The residue that gives this site its character is a phenylalanine on a strand close to the target's C-terminal end. It offers a flat, greasy face to a binder, with acidic side chains not far away. The target is an oxidoreductase FAD/NAD(P)-binding domain-containing protein from Pseudomonadota, and the binder is a nanobody. The structures and the binding effects described here all came from computation; they are plausible, but nothing was measured.

Target sequence: MAYLRENIERDILCIAGGSGLAPMISIARGTFSSPRMVGRKLSFFYGARTLQDVCGLDMLTTLPQWQERGTYQAVVSGANEEDPLPEGHLRGFVHDAVAQTYGDRLQHMEIYFAGPAMMGQSLLKTLIDLKVPMDQVHFDQFY

Starting nanobody: DVQLVESGGGLVQPGGSLRLSCAASESIIRKGNMAWYRQGPGEQRELVAVISKGGIAAYADSVKGRFTISRDNAKNMVYLLMSNLRPEDTAVYYCNRGENGPWGQGTQVTVSS

A model of the two together, with the target as the first chain:
């Protein structure tokens, strides 16, 4: 089970898809409420197949200090190249978006993810390729 | 309770196959993600494969397509099937949950003609 590591100083990366939203929101709530993690930054990526499936931002923006400590990025994989996306959305898969955004800086983040099995496999492969220590990677069971 | 025991290593010719096994307390392997690492002479330990509790696997590029990680949760075992072995696969192989030990003694794999 993925659960929040409060004793670690690294900034937090949460990556969710499908039913993995709930456990990743729980990590975010814990990060923002913990007296041991005051000021800790959190980046939240949500991978969706369609624009209609994008969700989670409304739950995050209610967290105290979200504007100072948090970012949210939706990544939509099923949109055609010619179809427009709303401002602030990325096209493609979440594992590619995370790698493009952070690169080898992922080695210095505490990473939590939950979602569909194929998303999890792609994320693990990406993290292995970028040599992220597995002790910093926490993922829920893929259902 | 965190004793990890690797086995199944040996001397094999290039192109050969070996199956490594990892045993530990039932609570460690059955309940969590597991990985295989290797350390060649004078080298840092590197991750070669990881498998989630639910059976989703990923591999380092150096072994992709040749190695298969698997698990048997009922037997509390993790395995590494190594095929088409090359001399550069020569290393001590370890299983672990992550990188923060404790490490077992490992099992030596030597690929030589």
């Amino acid at each position: 089970m993925a659960y929040l590591r409060e004793n670690i100083e690294r900034d937090i990366l949460c990556i969710a898809g499908g039913s993995g939203l709930a456990p990743m929101i729980s990590i975010a709530r814990g990060t923002f409420s913990s007296p041991r993690m005051v000021g800790r930054k959190l980046s939240f990526f949500y991978g969706a197949r369609t624009l209609q499936d994008v969700c989670g931002l409304d739950m995050l923006t209610t967290l105290p200090q979200w504007q100072e400590r948090g970012t949210y990025q939706a990544v939509v994989s099923g949109a055609n190249e010619e179809d427009p996306l709303p401002e602030g959305h990325l096209r493609g898969f979440v594992h590619d978006a995370v790698a493009q955004t952070y690169g080898d800086r992922l080695q210095h983040m505490e990473i939590y993810f939950a979602g569909p099995a194929m998303m999890g496999q792609s994320l693990l492969k990406t993290l292995i390729d970028l040599k992220v220590p597995m002790d910093q990677v926490h993922f829920d069971q893929f259902y | 309770d965190v004793q990890l025991v690797e086995s199944g290593g040996g001397l094999v010719q290039p192109g050969g196959s070996l199956r490594l096994s990892c045993a530990a307390s039932e609570s460690i392997i059955r309940k969590g993600n597991m990985a295989w690492y290797r350390q060649g002479p004078g080298e840092q330990r590197e991750l070669v494969a990881v498998i989630s509790k639910g059976g989703i696997a990923a591999y380092a590029d150096s072994v992709k397509g040749r190695f298969t990680i698997s698990r048997d949760n009922a037997k509390n075992m993790v395995y590494l099937l190594m095929s088409n072995l090359r001399p550069e696969d020569t290393a001590v192989y370890y299983c672990n949950r992550g990188e923060n030990g404790p490490w077992g003694q490992g099992t030596q794999v030597t690929v030589s003609s």

Both chains are numbered sequentially from their first residue, so the nanobody numbers do not follow an antibody scheme. The phenylalanine is target F139. Around it lie a helix carrying A117, Q121, L124, K125 and I128, a loop with P133, M134 and D135, and a tail running through D140, Q141 and F142.

In the starting model, the binder's CDR1 residue N33 rested against F139. Framework L47 and CDR2 residue V50 covered greasy parts of the helix and loop, while I56 lay against Q121 and F142. The backbone of A57 hydrogen-bonded to Q121, and framework D61 paired its charge with K125. In CDR3, the backbones of E99 and N100 hydrogen-bonded to D135. This design was the first incumbent, and each mutant was compared with the incumbent of the moment.

## Mutant 1: S52Y/I56L

Both mutations fell in CDR2. After S52Y/I56L, the binder was predicted to hold on to the target far more loosely than the incumbent did, so the starting design was kept. In that design, S52 sat against F142, and I56 touched Q121 and F142. The mutant could not be placed on the target with any certainty, which leaves no new contacts to read. A bulky tyrosine replacing a small serine may have been hard to fit, but the two mutations were not separated.

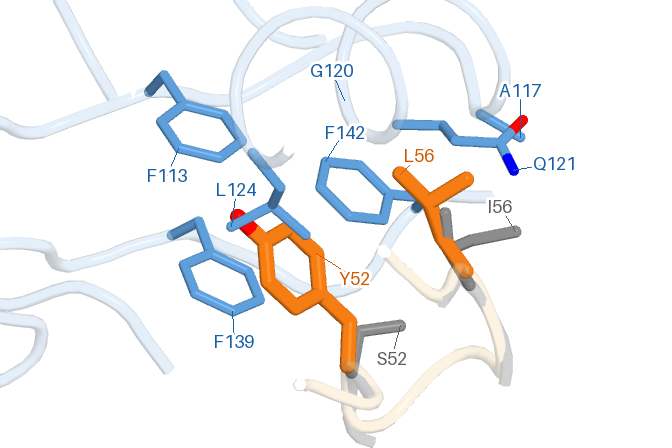
Close-up of S52Y/I56L laid onto the earlier design's pose, with the old side chains in gray, the new ones in orange and target residues including F113, Q121, L124, F139 and F142 in blue. In every panel, a dashed line is a polar contact in that particular model; the discussion ignores those that don't recur across predictions.

## Mutant 2: V50I/K53R

This mutant paired two conservative CDR2 mutations. Under V50I/K53R, the computed affinity of the binder hardly moved, and the starting design remained the incumbent. V50 had lain against L124; I50 reached M134 and F139 instead. K53 had rested on Q141, whereas R53 formed a salt bridge with D140. Meanwhile, N100 in CDR3 lost its backbone hydrogen bond and its packing with D135. The likeliest reading is that these gains and losses roughly cancelled.

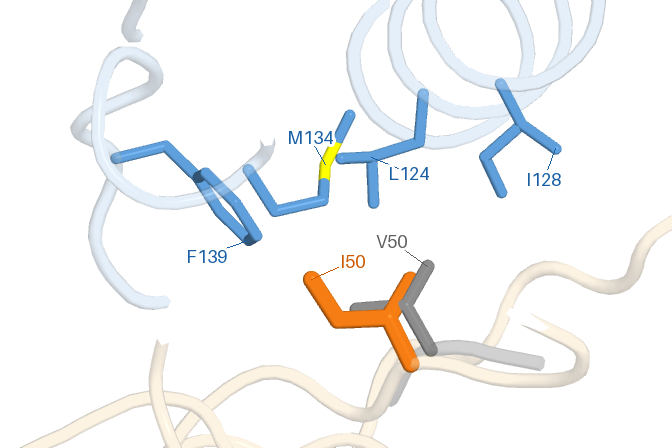
Close-up of V50I, with target residues L124, I128, M134 and F139 drawn.

## Mutant 3: A57L

Here a single CDR2 mutation was made, at the residue whose backbone hydrogen-bonded to Q121. According to the prediction, A57L made the binder far worse at holding the target, and the incumbent did not change. No dependable placement of the complex emerged, so the fate of that hydrogen bond is unknown. Since A57L stood alone, the loss belongs to it. Leucine is much larger than alanine, and the probable problem is a lack of room beside the target's helix.

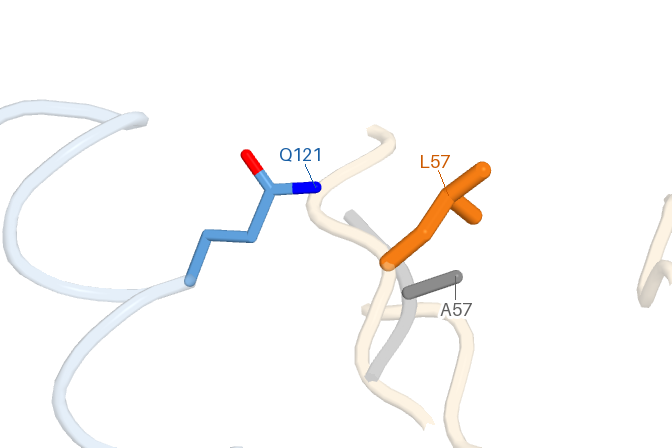
Close-up of A57L, with target residue Q121 drawn.

## Mutant 4: G54S/A57S

Two small CDR2 residues became serines. After G54S/A57S, the binder was predicted to hold on to the target more tightly than the incumbent did, and this mutant took over as incumbent. G54 had made no lasting contact; S54 made slight contact with Q141. S57 kept the backbone hydrogen bond to Q121 that A57 had made. The contact changes are too small to explain the gain fully, and the credit cannot be divided between the mutations. Serine at 57 was, at least, small enough to leave the hydrogen bond in place.

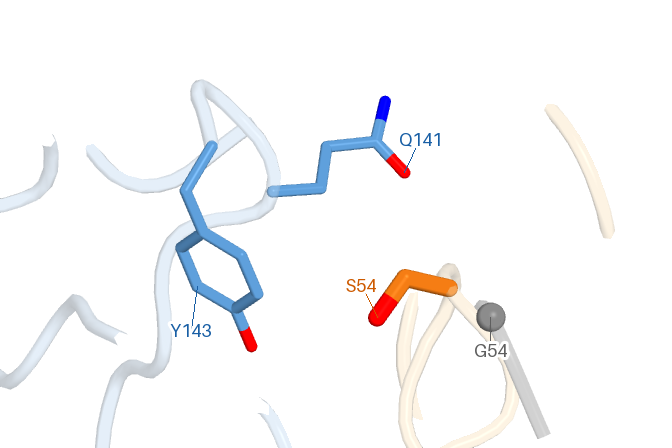
Close-up of G54S, with target residues Q141 and Y143 drawn.

## Mutant 5: S57T/E99V

One mutation lay in CDR2 and the other in CDR3. Under S57T/E99V, the predicted affinity of the binder moved sharply downward, and the G54S/A57S design stayed on as incumbent. T57 preserved the backbone hydrogen bond to Q121. E99 had packed against P133 and hydrogen-bonded to D135 through its backbone; V99 kept only a glancing contact with D135. The visible damage was therefore at position 99, which makes E99V the likelier cause, though the pair was never split.

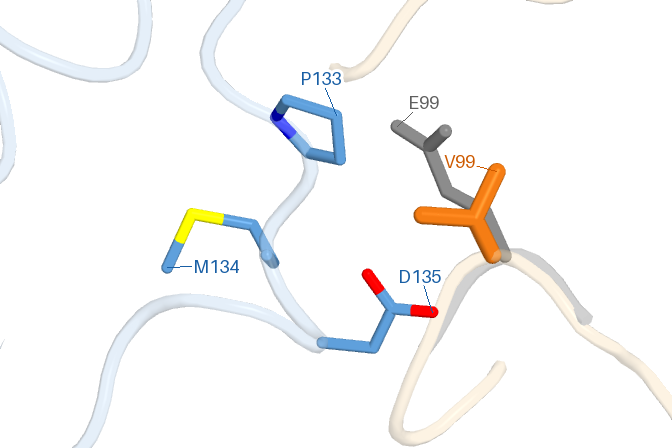
Close-up of E99V, with target residues P133, M134 and D135 drawn.

## Mutant 6: I56N

This was a lone mutation of the CDR2 isoleucine, which in the incumbent lay against A117 and Q121. According to the prediction, I56N made the binder far worse at holding the target, and the incumbent was retained. N56 turned to other partners: its side chain hydrogen-bonded to the backbone of D140 and packed against F142. S52 also gained a side-chain hydrogen bond to the D140 backbone, while A58 lost its contact with K125. The new polar bonds apparently did not make up for the greasy side chain lost beside the helix.

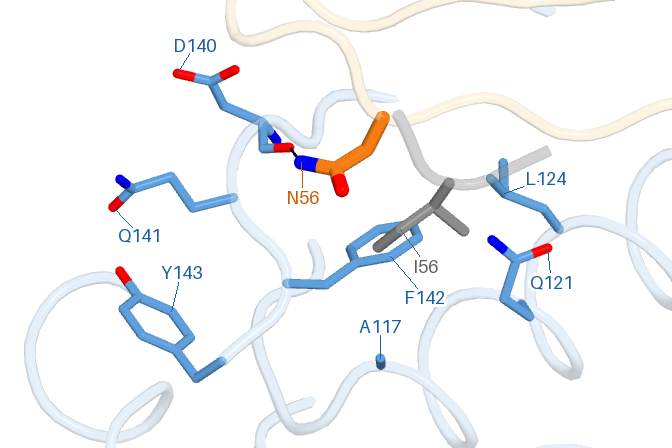
Close-up of I56N, with target residues including A117, Q121, L124, D140 and F142 drawn.

## Mutant 7: Y59V/N100H

Y59 follows the CDR2 contact residues, and N100 sits in CDR3. After Y59V/N100H, the binder was predicted to hold on to the target more loosely than the incumbent did, so the incumbent stood. Residue 59 made the same slight contact with K125 and I128 before and after. N100 had bonded to D135 through both backbone and side chain; H100 kept only a side-chain hydrogen bond. V50 gained contact with M134. Losing the backbone bond to D135 may account for the drop, but the mutations were tested only together.

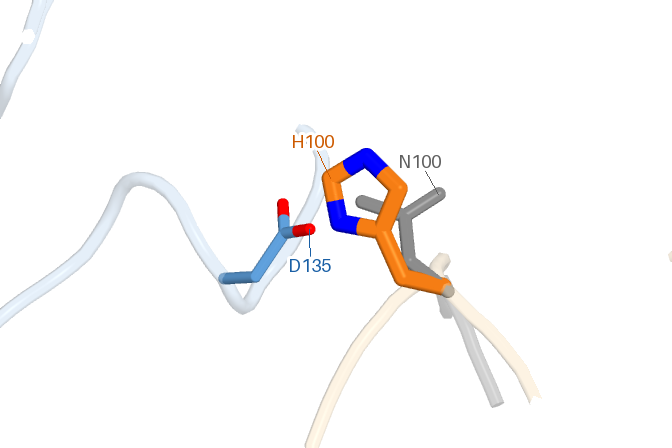
Close-up of N100H, with target residue D135 drawn.

## Mutant 8: N33T/K53A

Both mutations shortened a side chain, one in CDR1 and one in CDR2. Under N33T/K53A, the modelled affinity of the binder moved far downward, and the incumbent was left in place. N33 had packed against F139, and K53 had made light contact with Q141. The mutant had no reliable docked arrangement, so its contacts cannot be compared. Less side chain to cover F139 is a reasonable suspicion, but the loss of lysine's positive charge could equally have contributed.

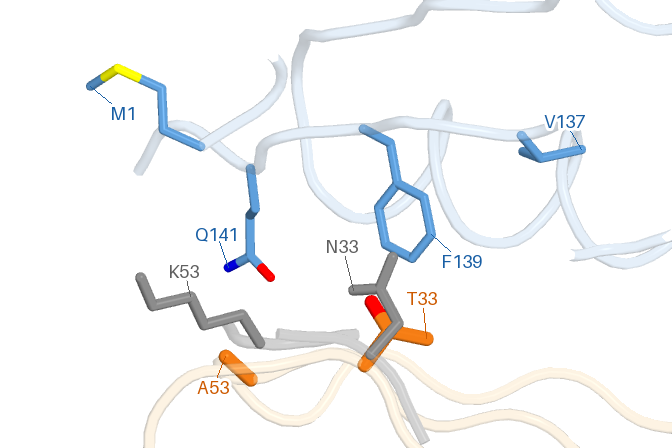
Close-up of N33T/K53A, with target residues M1, V137, F139 and Q141 drawn.

## Mutant 9: S54D/R97T

This mutant put an acid into CDR2 and removed a base from CDR3. According to the prediction, S54D/R97T made the binder far worse at holding the target, and the incumbent persisted. D54 made fuller contact with Q141 and F142 than S54 had, and K53 gained a salt bridge with D140. R97 had lightly touched D135, but T97 made no lasting contact. G98 gained a backbone-to-backbone hydrogen bond with D135, whereas E99 lost its packing on P133 and its backbone bond to D135. Removing a positive charge near an aspartate probably hurt, though D54 may share the blame.

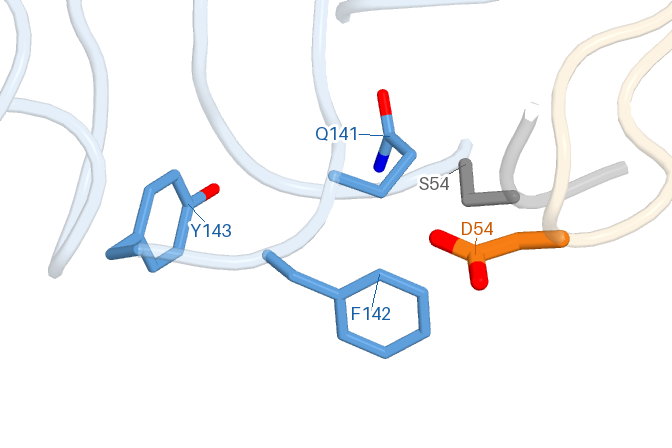
Close-up of S54D, with target residues Q141, F142 and Y143 drawn.

## Mutant 10: K53R/G101S

Here a CDR2 lysine became arginine and a CDR3 glycine became serine. After K53R/G101S, the binder was predicted to hold on to the target more tightly than the incumbent did, and both mutations were carried forward. R53 kept the light contact with Q141 that K53 had made. G101 had made no steady contact, while S101 grazed D135. The larger change was next door: the E99 side chain gained hydrogen bonds to the backbones of M134 and D135, and packed against M134. These contacts plausibly underlie the gain, but do not show which mutation produced them.

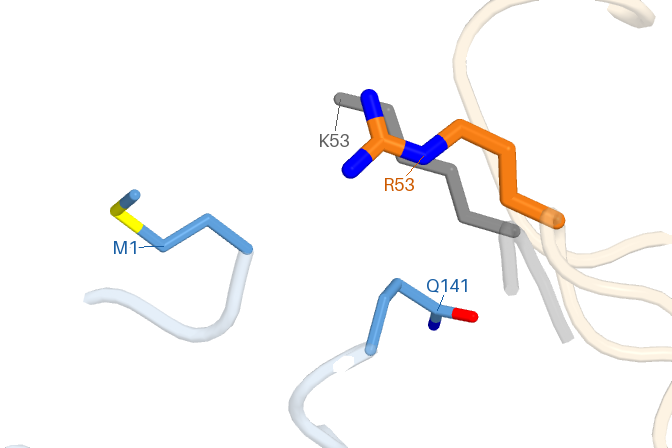
Close-up of K53R, with target residues M1 and Q141 drawn.

## Mutant 11: S52H/A58V

Two small CDR2 residues were enlarged. Under S52H/A58V, the predicted affinity of the binder moved far downward, and the K53R/G101S design remained the incumbent. S52 had packed against F139, and A58 against L124 and K125. As the model gave no trustworthy position for the mutant, the new side chains cannot be assigned contacts. Crowding is the natural suspicion, since both residues lay directly against the target, but either mutation could have been responsible.

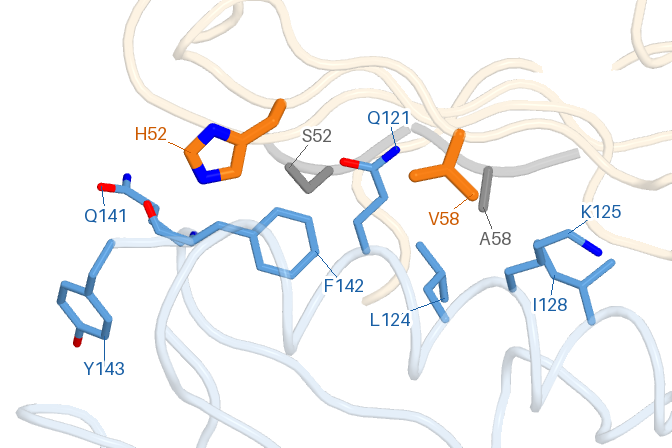
Close-up of S52H/A58V, with target residues including Q121, L124, K125, I128 and F142 drawn.

## Mutant 12: I56H/G98N

One mutation was in CDR2 and one in CDR3. According to the prediction, I56H/G98N made the binder far worse at holding the target, and the incumbent was unchanged. H56 kept the contacts with A117 and Q121 and added F142; N98 packed against M134 and D135, where G98 had only brushed D135. Elsewhere, S52 came away from F139, and E99 and N100 lost their backbone hydrogen bonds to D135. The added side chain at 98 may have disturbed CDR3, but the pairing prevents a firm assignment.

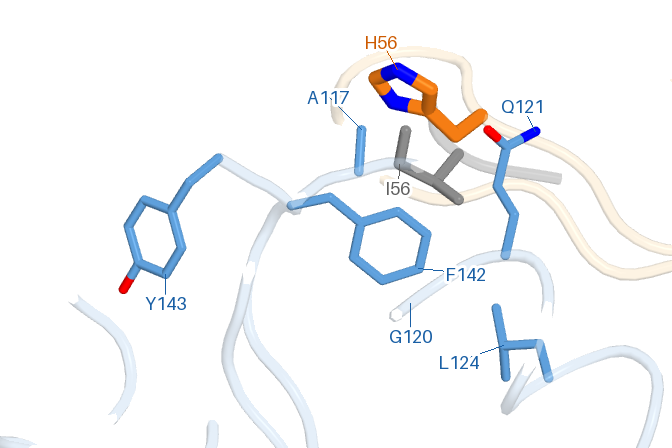
Close-up of I56H, with target residues including A117, Q121, L124 and F142 drawn.

## Mutant 13: G98V

This mutation tested the CDR3 glycine alone. After G98V, the binder was predicted to hold on to the target far more loosely than the incumbent did, and the incumbent carried on. V98 packed against M134. N33 gained a side-chain hydrogen bond to the F139 backbone, and S54 reached Y143. Against that, E99 lost its contacts with P133 and M134, including the side-chain hydrogen bond to the M134 backbone. Valine probably took up space that E99 needed.

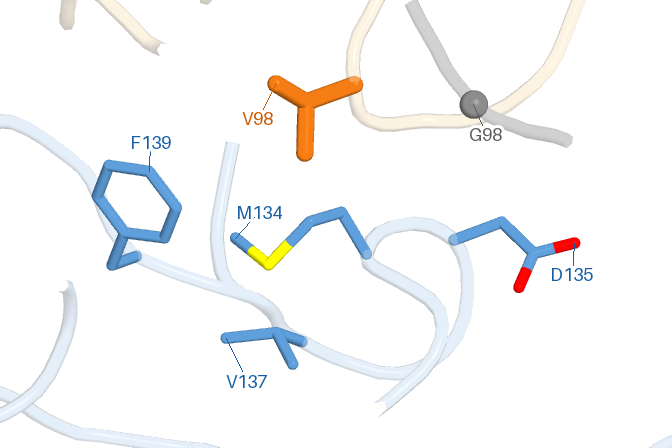
Close-up of G98V, with target residues M134, D135, V137 and F139 drawn.

## Mutant 14: N33L

The CDR1 asparagine facing F139 became leucine, with nothing else altered. Under N33L, the predicted affinity of the binder moved upward, and the mutant became the incumbent. N33 had packed against F139 alone; L33 also covered L124 and V137. The binder shifted on the target, and V50 gained M134. S101 formed backbone and side-chain hydrogen bonds to D135, while E99 lost its packing on M134 and its side-chain bond to the D135 backbone, and N100 lost its side-chain bond to D135. A greasy side chain probably suits this greasy patch better than a polar one.

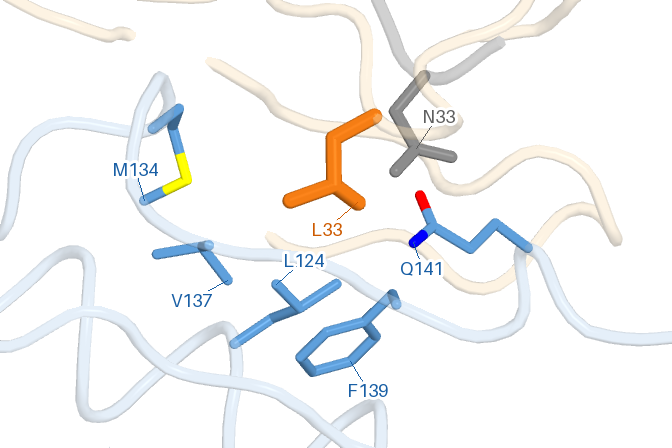
Close-up of N33L, with target residues L124, M134, V137, F139 and Q141 drawn.

## Mutant 15: K31T

This CDR1 mutation exchanged a long, charged side chain for a short, polar one. According to the prediction, K31T made the binder neither noticeably better nor worse at holding the target, and the N33L design was kept. K31 had made slight contact with Q141, and T31 did the same. With so little contact before or after, position 31 probably contributes little.

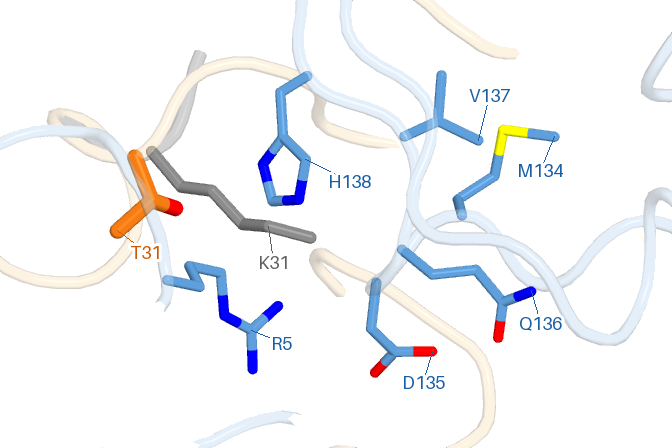
Close-up of K31T, with target residues including R5, M134, D135 and V137 drawn.

## Mutant 16: G98H/E99N

Neighbouring CDR3 residues were changed together. After G98H/E99N, the binder was predicted to hold on to the target far more loosely than the incumbent did, so the incumbent was not replaced. G98 had lightly touched M134 and D135, and H98 packed against D135. N99 also packed there, but without the backbone hydrogen bond E99 had made. N100 and S101 lost their backbone bonds to D135 as well, and S52 lost F139. Bulk at 98 may again have upset the loop, though E99N could have contributed.

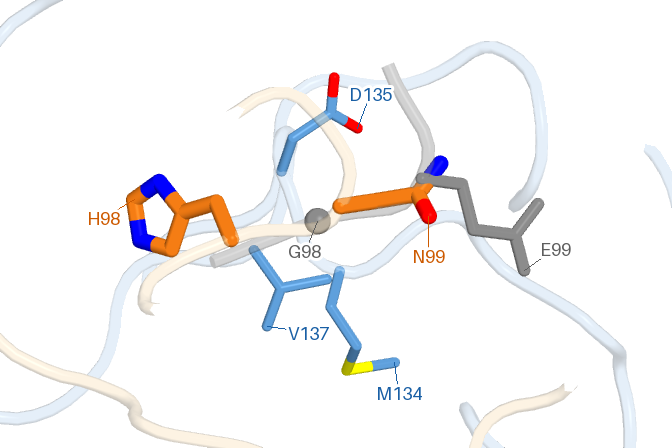
Close-up of G98H/E99N, with target residues M134, D135 and V137 drawn.

## Mutant 17: A58G/Y59Q

The mutations were adjacent, at the end of CDR2. Under A58G/Y59Q, the computed affinity of the binder moved far downward, and the incumbent was retained. A58 had packed against L124 and K125; G58 made only faint contact with L124 and I128. Residue 59 kept its slight contact with K125 and I128. The binder shifted, and L33 lost L124, S57 its backbone bond to Q121, and S101 its backbone bond to D135. Glycine's missing methyl group may have weakened the packing, but Y59Q cannot be excluded.

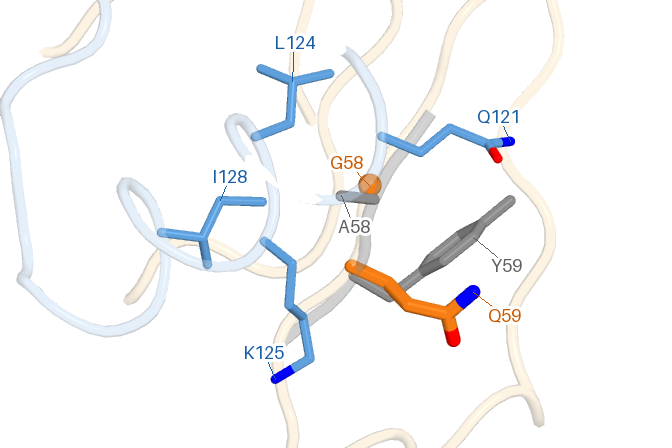
Close-up of A58G/Y59Q, with target residues Q121, L124, K125 and I128 drawn.

## The design that emerged

The overall best was the N33L mutant, which also carried K53R, G54S, A57S and G101S. It was predicted to bind far better than the starting design.

Final nanobody: DVQLVESGGGLVQPGGSLRLSCAASESIIRKGLMAWYRQGPGEQRELVAVISRSGISAYADSVKGRFTISRDNAKNMVYLLMSNLRPEDTAVYYCNRGENSPWGQGTQVTVSS

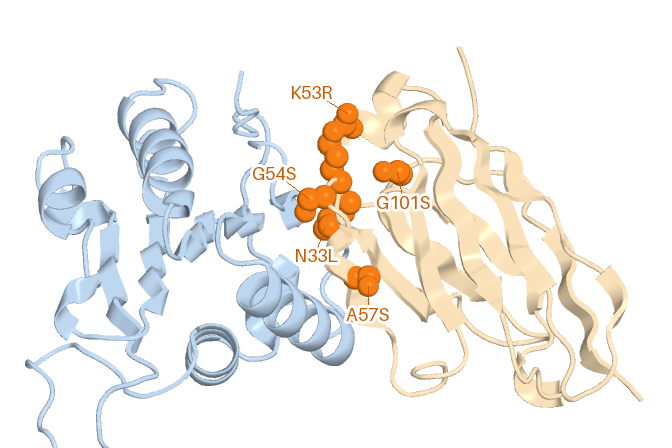
The whole final complex, with the target in pale blue, the binder in pale orange and the side chains that differ from the start as orange spheres.

## What this target wants from a binder

The predictions favor a greasy residue at 33 to cover L124, V137 and F139; leucine earned that lesson alone. L47 and V50 extend the greasy surface toward I128 and M134, although L47 was never varied and V50 only in a pair. At 56, isoleucine is favored beside A117 and Q121: asparagine alone was costly, while leucine and histidine failed only in company.

Small residues suit the rest of CDR2. Leucine at 57 was clearly unfavorable, whereas serine kept the backbone bond to Q121. Serine at 52 and alanine at 58 are the safer choices, but their replacements were always tested in pairs. Arginine at 53 and serine at 54 belonged to improved pairs, so their separate worth is unknown. D61 was never varied, but its charge complements K125.

In CDR3, the predictions favor glycine at 98, where valine alone was harmful, and a loop whose backbone can reach D135 from 99, 100 and 101. Keeping E99 and N100 is prudent, with the caveat that their replacements were tested in pairs; S101 adds a side-chain bond to D135. What to avoid, then, is bulk at 57 and 98, a polar residue at 56, and, more tentatively, anything that pulls CDR3 away from D135.